The target is a sulfurtransferase from Actinomycetota, possibly a single domain of it: MNAEISTAELREVLAQGARLIDVREADEYAEAHISGAELMPLSTLPTSIASVGAGPVYVICKSGGRSAMACELMASEGIEATNVSGGMMSWLHEGFEAEFEQ

The starting design is a 79-residue minibinder: MSREEQFERLARVLEDALTALIRDDPDLRRYAKRFLRLLRRYGASLDELEEYIARKKGGGYGRKMRAFMRYIIREFGNQ

This is the structural model for those sequences.
Amino acid sequence: MNAEISTAELREVLAQGARLIDVREADEYAEAHISGAELMPLSTLPTSIASVGAGPVYVICKSGGRSAMACELMASEGIEATNVSGGMMSWLHEGFEAEFEQ
Amino acid sequence: MSREEQFERLARVLEDALTALIRDDPDLRRYAKRFLRLLRRYGASLDELEEYIARKKGGGYGRKMRAFMRYIIREFGNQ
């Protein structure tokens, strides 16, 4: 069972120092991402999954699908992971701050 | 079709579905349903397929694909 939160809720927990993992591809991340998000593309998992530790972590992708799959993998490795519903699409739609490619 | 050939086909369809997920391909549902239909047809368990994939591509990749199979079952398994 993977926990899930909205992008509005994510914004609140990030303000409190929560750890965020972005599982999109590097070019998507470069185009726009949440400041401080750690890039860990789904295509490269599980290569660096040990660096995540036990969690808790939040996991985001473009729209929620890739990050849900990543949370499934993390749970199987004993990592406490929460999916961000709606992903970067929802984050940007809400107008929340993001870092953009130059 | 031999059991080895069945696993090879299952693994190939599963990999196509994963590629579709990563690329945000709108046909993901079609690939996922094909995988589930073949899984049922061949009577293969997740454990069996994971072991096959791990033998071919390593234990880490096998675990990744098992997690993906669980994701597919959850998202598309009750249509």
């Amino acid at each position: 069972m993977n926990a899930e939160i909205s992008t509005a809720e994510l914004r609140e927990v990030l303000a409190q120092g929560a750890r965020l993992i972005d599982v999109r591809e590097a070019d998507e991340y470069a185009e726009a991402h949440i400041s401080g998000a750690e890039l860990m593309p789904l295509s490269t998992l599980p290569t660096s999954i040990a660096s995540v530790g036990a969690g808790p972590v939040y996991v985001i992708c473009k729209s929620g699908g890739r990050s849900a799959m990543a949370c499934e993998l993390m749970a199987s490795e004993g990592i406490e992971a929460t999916n961000v519903s709606g992903g970067m699409m929802s984050w940007l739609h809400e107008g929340f701050e993001a870092e953009f490619e130059q | 079709m031999s059991r080895e050939e069945q696993f090879e086909r299952l693994a190939r369809v599963l990999e196509d579905a994963l590629t579709a997920l990563i690329r945000d391909d709108p046909d993901l549902r079609r690939y996922a349903k094909r995988f589930l239909r073949l899984l049922r047809r061949y009577g293969a368990s997740l454990d069996e397929l994971e072991e096959y994939i791990a033998r071919k591509k390593g234990g880490g990749y096998g675990r990744k694909m098992r997690a993906f199979m669980r994701y597919i079952i959850r998202e598309f398994g009750n249509q």

The site combines a helical stretch of the target, including Gly65, Arg66, Ala68, Met69, Glu72, Leu73 and Glu77, with nearby Pro46 and the loop residues Glu25, Leu42, Ser43 and Lys62. The binder meets it mainly with its first and fourth helices. All structures and outcomes here are computed, with no experiment to confirm them. Each candidate is made from, and compared with, the incumbent, the best design so far.

Suppose the binder's fourth helix carried alanine 67 to asparagine and arginine 70 to glycine. Would it become a poorer binder? Yes, it is predicted to be far poorer. Ala67 rests against the target's Glu72 and Leu73, while Arg70 only grazes the surface. The candidate has no reliable bound structure, so crowding at 67 and a helix loosened by glycine are only possibilities.

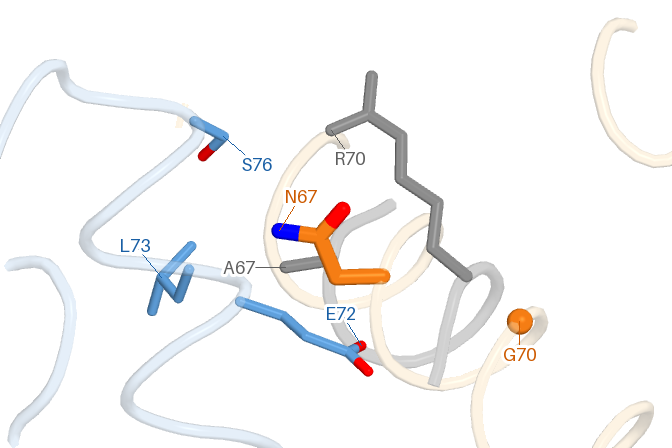
Alanine 67 to asparagine and arginine 70 to glycine, with old side chains gray, new ones orange, and target Glu72, Leu73 and Ser76 blue. Each close-up shows one of several predicted models, with close polar atoms joined by dashes; the discussion ignores those that don't recur across predictions.

How do alanine 67 to threonine and arginine 74 to lysine alter the interaction? The predicted interaction is diminished. Thr67 still meets the target's Glu72 and Leu73, but Lys74 loses arginine's salt bridge to Glu72, and the binder's Tyr71 slips off target Ala68. Either substitution could be responsible.

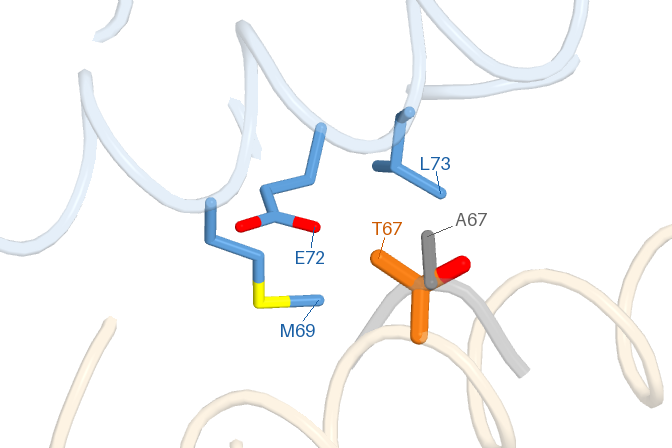
Alanine 67 to threonine, beside target Met69, Glu72 and Leu73.

What do phenylalanine 68 to asparagine and tyrosine 71 to tryptophan do to recognition of the target? Modelled recognition suffers. Both fourth-helix positions keep their contacts around target Met69, which the binder's Leu18 now joins, and the larger Trp71 also reaches target Gly65. However, the binder's Ile22 loses its backbone hydrogen bond to target Arg66, so added contact need not mean a better fit.

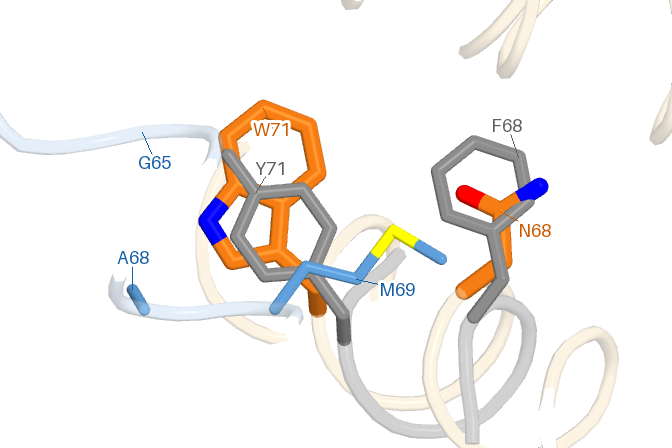
Tyrosine 71 to tryptophan and phenylalanine 68 to asparagine, with target Gly65, Ala68 and Met69.

Does a candidate with lysine 64 to phenylalanine and tyrosine 71 to valine gain or lose affinity? It loses predicted affinity. In the fourth helix, Lys64 hydrogen-bonds to the backbone of target Leu42, Ser43 and Leu45. Phenylalanine cannot, and instead lies against Leu42, Pro46, Met69 and Leu73. The smaller Val71 keeps target Met69 but trades Ala68 for Glu72. The two effects cannot be separated.

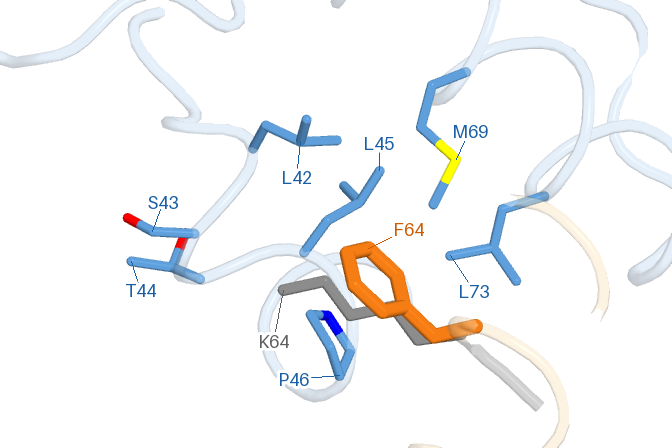
Lysine 64 to phenylalanine, among target Leu42, Pro46, Met69 and Leu73.

What is the expected effect of alanine 67 to glutamate alone? It is expected to diminish binding greatly, and no dependable complex emerges. A methyl group beside the target's Glu72 and Leu73 becomes a longer, negatively charged chain. Limited room would fit all the substitutions tried here, and repulsion from Glu72 may add to the cost.

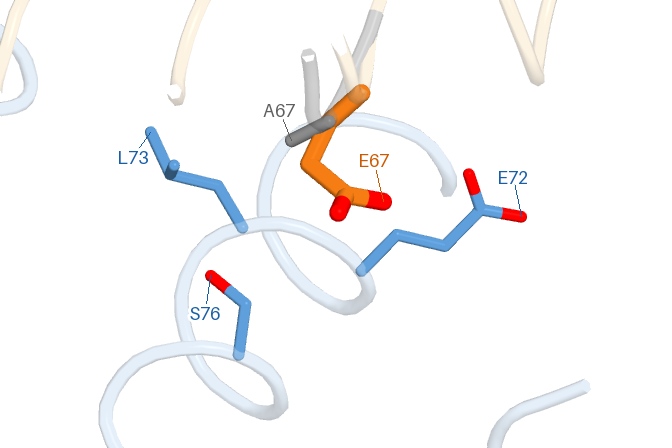
Alanine 67 to glutamate, near target Glu72, Leu73 and Ser76.

Suppose lysine 64 to arginine and tyrosine 71 to arginine were present. Would the binder be poorer? Yes, far poorer by prediction, with its placement left uncertain. Arg64 keeps the charge but reshapes the group that bonds to the target's backbone, while Arg71 puts a charge where a ring covered target Ala68 and Met69. Either might upset the fit.

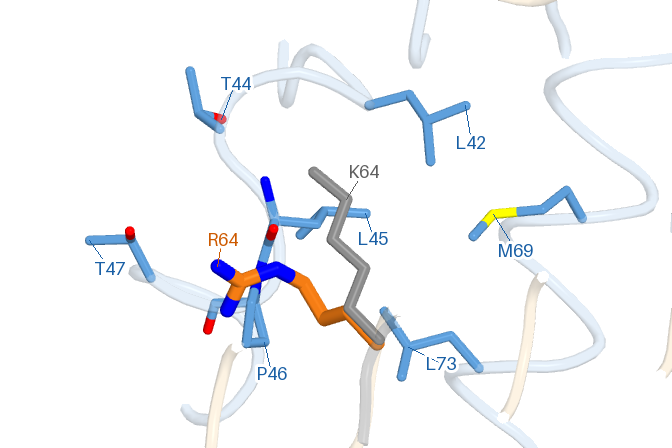
Lysine 64 to arginine, laid onto the earlier design's pose near target Leu42, Leu45 and Pro46.

How does lysine 64 to tyrosine alter the interaction? The computed interaction is enhanced, and this candidate becomes the incumbent. Tyr64 retains the hydrogen bond to the backbone of target Leu42, gives up those to Ser43 and Leu45, and lays its ring against Pro46, Met69 and Leu73. The binder's Leu21 also gains contact with Leu42. Tyrosine plausibly suits this spot because it offers both nonpolar surface and a hydrogen-bond donor.

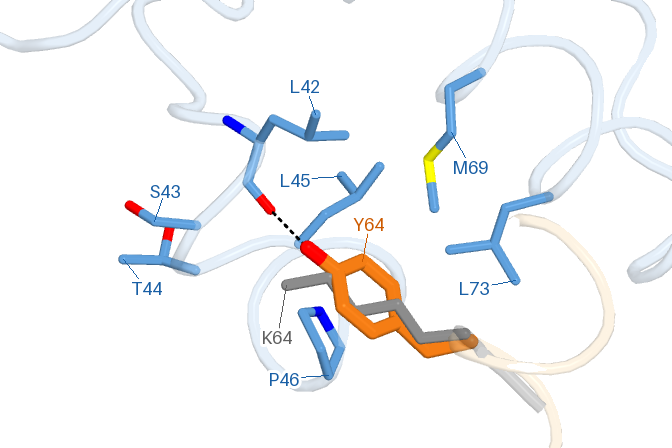
Lysine 64 to tyrosine, among target Leu42, Pro46, Met69 and Leu73.

How is recognition affected by leucine 21 to lysine with tyrosine 64 to histidine? Predicted recognition suffers badly. Leu21, in the first helix, sits against target Leu42, Arg66 and Met69, where lysine would bring a charge into largely nonpolar surroundings beside another positive residue. Histidine has less reach than tyrosine. Without a trustworthy model of this complex, both explanations remain inferences.

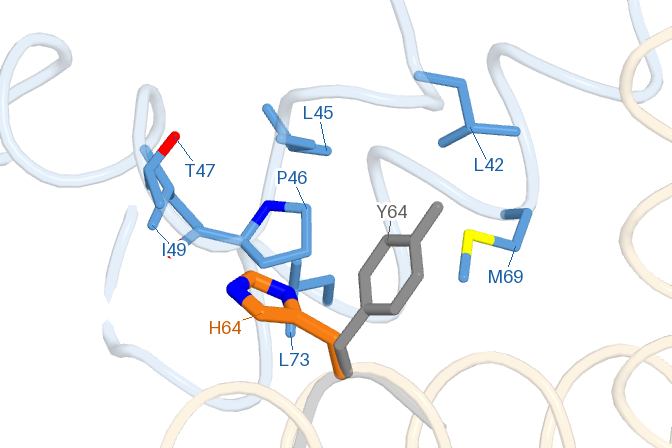
Tyrosine 64 to histidine, laid onto the earlier design's pose near target Leu42, Pro46 and Met69.

Does arginine 70 to asparagine gain or lose affinity? Neither; predicted affinity is roughly conserved, and the incumbent stays. In the incumbent, Arg70 both touches target Glu72 and forms a salt bridge with it. Asn70 keeps only the touch, which suggests that this charge pair contributes little.

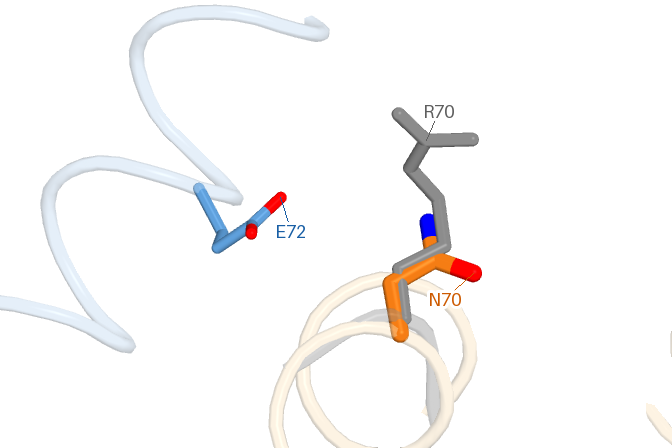
Arginine 70 to asparagine, beside target Glu72.

What should we expect from leucine 21 to tryptophan? Binding is expected to fall sharply, and the binder finds no convincing position on the target. Leucine fits among target Leu42, Arg66 and Met69. Tryptophan is also hydrophobic, but its rigid double ring is probably too large for that space.

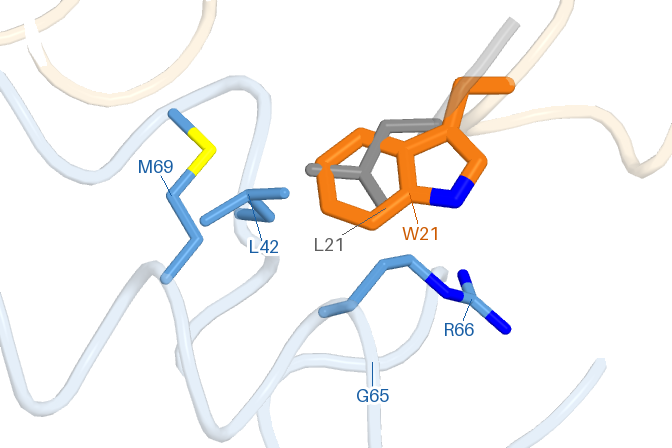
Leucine 21 to tryptophan, with target Leu42, Gly65, Arg66 and Met69.

Suppose phenylalanine 68 to tyrosine were the only substitution. Would that make a poorer binder? Yes, a much poorer one in the prediction. Both rings lean on target Met69, so the contacts do not explain the drop. The added hydroxyl may lack room or a bonding partner.

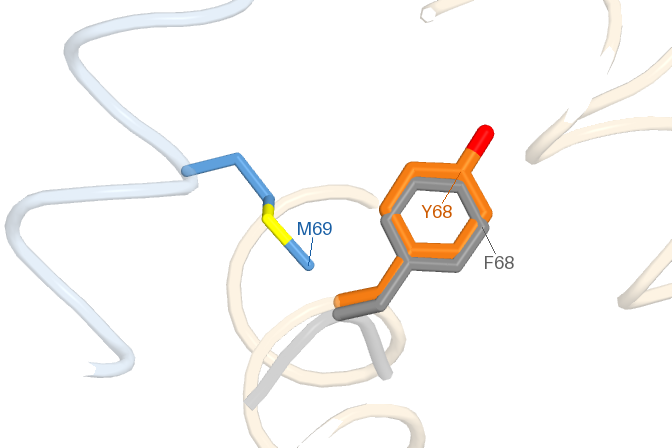
Phenylalanine 68 to tyrosine, beside target Met69.

How do isoleucine 22 to glutamine and tyrosine 64 to methionine alter the interaction? The modelled interaction is greatly diminished. Ile22, in the first helix, nestles against target Glu25, Leu42 and Ser43 and makes a backbone hydrogen bond to Arg66, whereas Gln22 merely brushes Ser43 and Arg66. Met64 keeps target Pro46 and Met69 but loses Leu73 and the bond to Leu42. The binder's Leu21 also leaves Leu42, suggesting a looser hold on that loop.

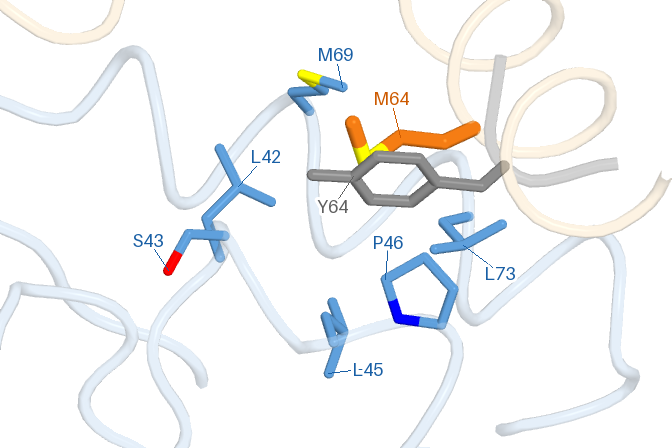
Tyrosine 64 to methionine, among target Leu42, Pro46, Met69 and Leu73.

What happens to recognition with leucine 21 to tyrosine and phenylalanine 68 to isoleucine? It is predicted to suffer severely, leaving no credible bound arrangement. A bulky ring at 21 may again crowd target Leu42, Arg66 and Met69. Isoleucine also reshapes the contact that position 68 makes with Met69, so the cost could be shared.

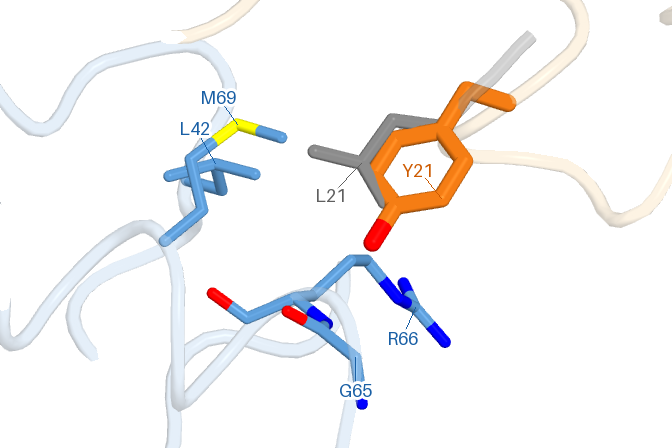
Leucine 21 to tyrosine, with target Leu42, Gly65, Arg66 and Met69.

Does pairing phenylalanine 68 to alanine with arginine 74 to lysine gain or lose affinity? It gains predicted affinity, and both substitutions enter the incumbent. The binder's Ala68 still touches target Met69, while Lys74 gives up the salt bridge to target Glu72 and only skims it and Met1. Elsewhere, binder Leu18 reaches Met69 and binder Arg63 settles against target Glu77, although Tyr64 leaves target Leu73. A smaller residue at 68 may let the helices seat more comfortably, but neither substitution is tested alone.

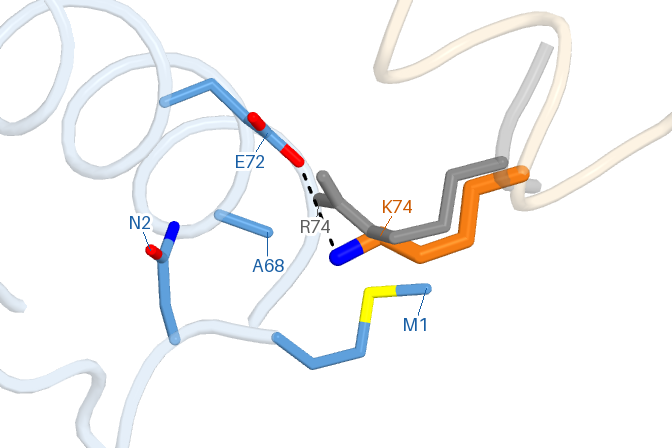
Arginine 74 to lysine, near target Met1, Asn2, Ala68 and Glu72.

What is the expected effect of isoleucine 22 to threonine with tyrosine 64 to phenylalanine? Binding is expected to weaken greatly. Thr22 keeps target Glu25 and the backbone bond to Arg66 but no longer reaches Leu42 or Ser43. Phe64 contacts target Leu42, Leu45, Pro46 and Met69, yet has no hydroxyl for the Leu42 backbone. Both substitutions remove interactions with the same loop, which may explain the loss.

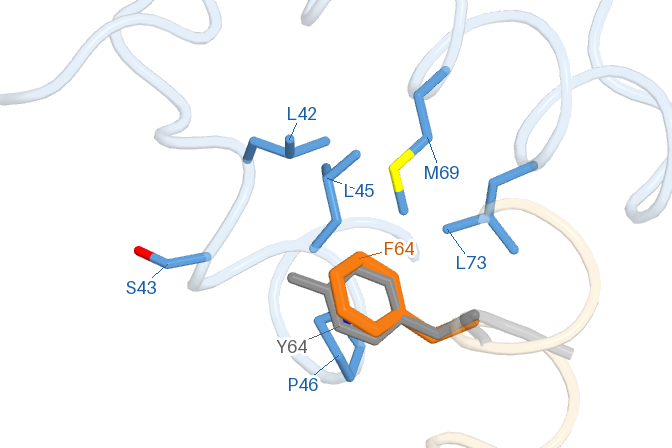
Tyrosine 64 to phenylalanine, among target Leu42, Leu45, Pro46 and Met69.

Suppose the binder carried alanine 68 to isoleucine and lysine 74 to asparagine. Would it be poorer? Yes, it is computed to be far poorer. Ile68 still meets target Met69, and Asn74 even gains a hydrogen bond to target Glu72, so the contacts offer no clear cause. Branched bulk at 68 might interfere with the way the helix seats.

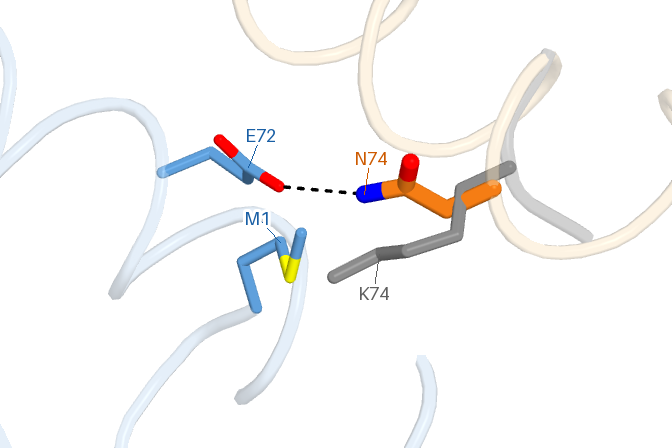
Lysine 74 to asparagine, near target Met1 and Glu72.

How do glycine 60 to alanine and arginine 70 to isoleucine alter the interaction? The predicted interaction is enhanced, and both are carried forward. Position 60 makes no lasting target contact before or after, but alanine favors helices more than glycine does and may steady the fourth helix. Ile70 replaces a salt bridge to target Glu72 with simple packing, and binder Leu21 loses target Leu42. The gain cannot be assigned to either substitution alone.

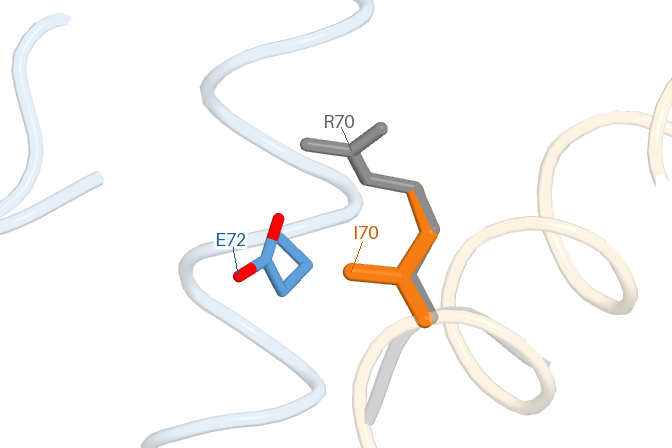
Arginine 70 to isoleucine, beside target Glu72.

How does leucine 18 to phenylalanine affect recognition? Modelled recognition suffers greatly. From the first helix, Phe18 keeps target Met69 and adds Leu42, and binder Tyr64 gains a hydrogen bond to the backbone of target Ser43. Against this, binder Ile22 loses target Glu25. The larger ring may displace its neighbors, though the contacts hardly account for so large a drop.

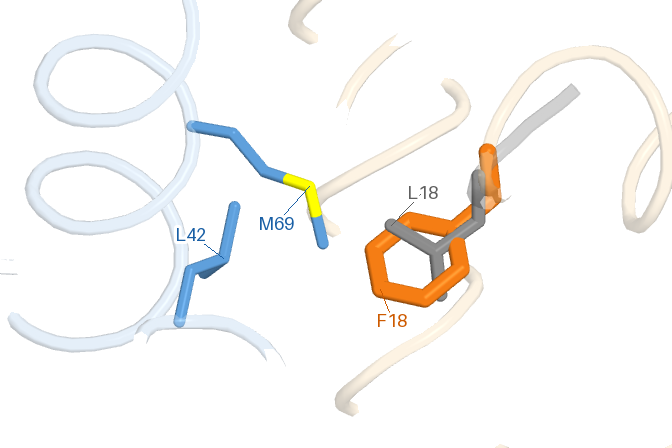
Leucine 18 to phenylalanine, beside target Leu42 and Met69.

The best design overall combines glycine 60 to alanine, lysine 64 to tyrosine, phenylalanine 68 to alanine, arginine 70 to isoleucine and arginine 74 to lysine. Its interface is modelled with confidence, and it is predicted to bind far better than the starting design.

Its sequence is: MSREEQFERLARVLEDALTALIRDDPDLRRYAKRFLRLLRRYGASLDELEEYIARKKGGAYGRYMRAAMIYIIKEFGNQ

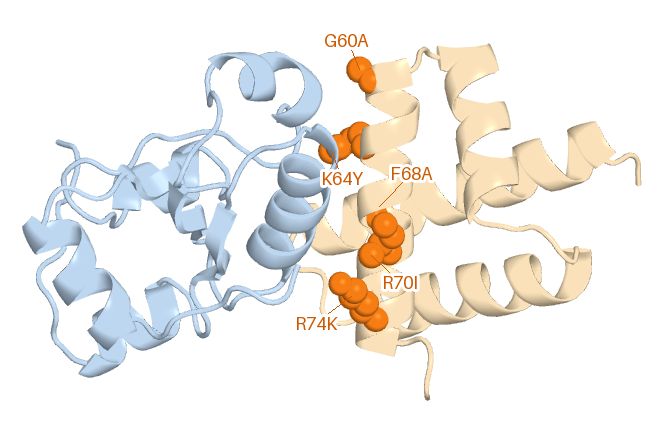
The whole final complex, with the target pale blue, the binder pale orange and the side chains that differ from the start as orange spheres.

The predictions favor a binder that surrounds the target's Met69 with nonpolar side chains of well-matched size while holding the loop at Leu42 and Ser43. On the binder's first helix, that means the aliphatic Leu18, Leu21 and Ile22, the last also making a backbone hydrogen bond to target Arg66. On the fourth, it means tyrosine at 64 for both packing and a hydrogen bond, small alanines at 67 and 68, and Tyr71 across target Gly65, Ala68 and Met69. Ala60 and Ile70 are favored as a pair.

Around this core, binder Asp24, Arg63 and Lys74 form salt bridges in the final model with target Lys62, Glu77 and Glu72 respectively, though the Lys74 bridge is absent from earlier models. The clearest things to avoid, each tested alone, are phenylalanine at 18, tryptophan at 21, glutamate at 67 and tyrosine at 68. With less certainty, because the substitutions come in pairs, the predictions also disfavor polar residues at 21 and 22, isoleucine at 68, and replacing the tyrosine at either 64 or 71.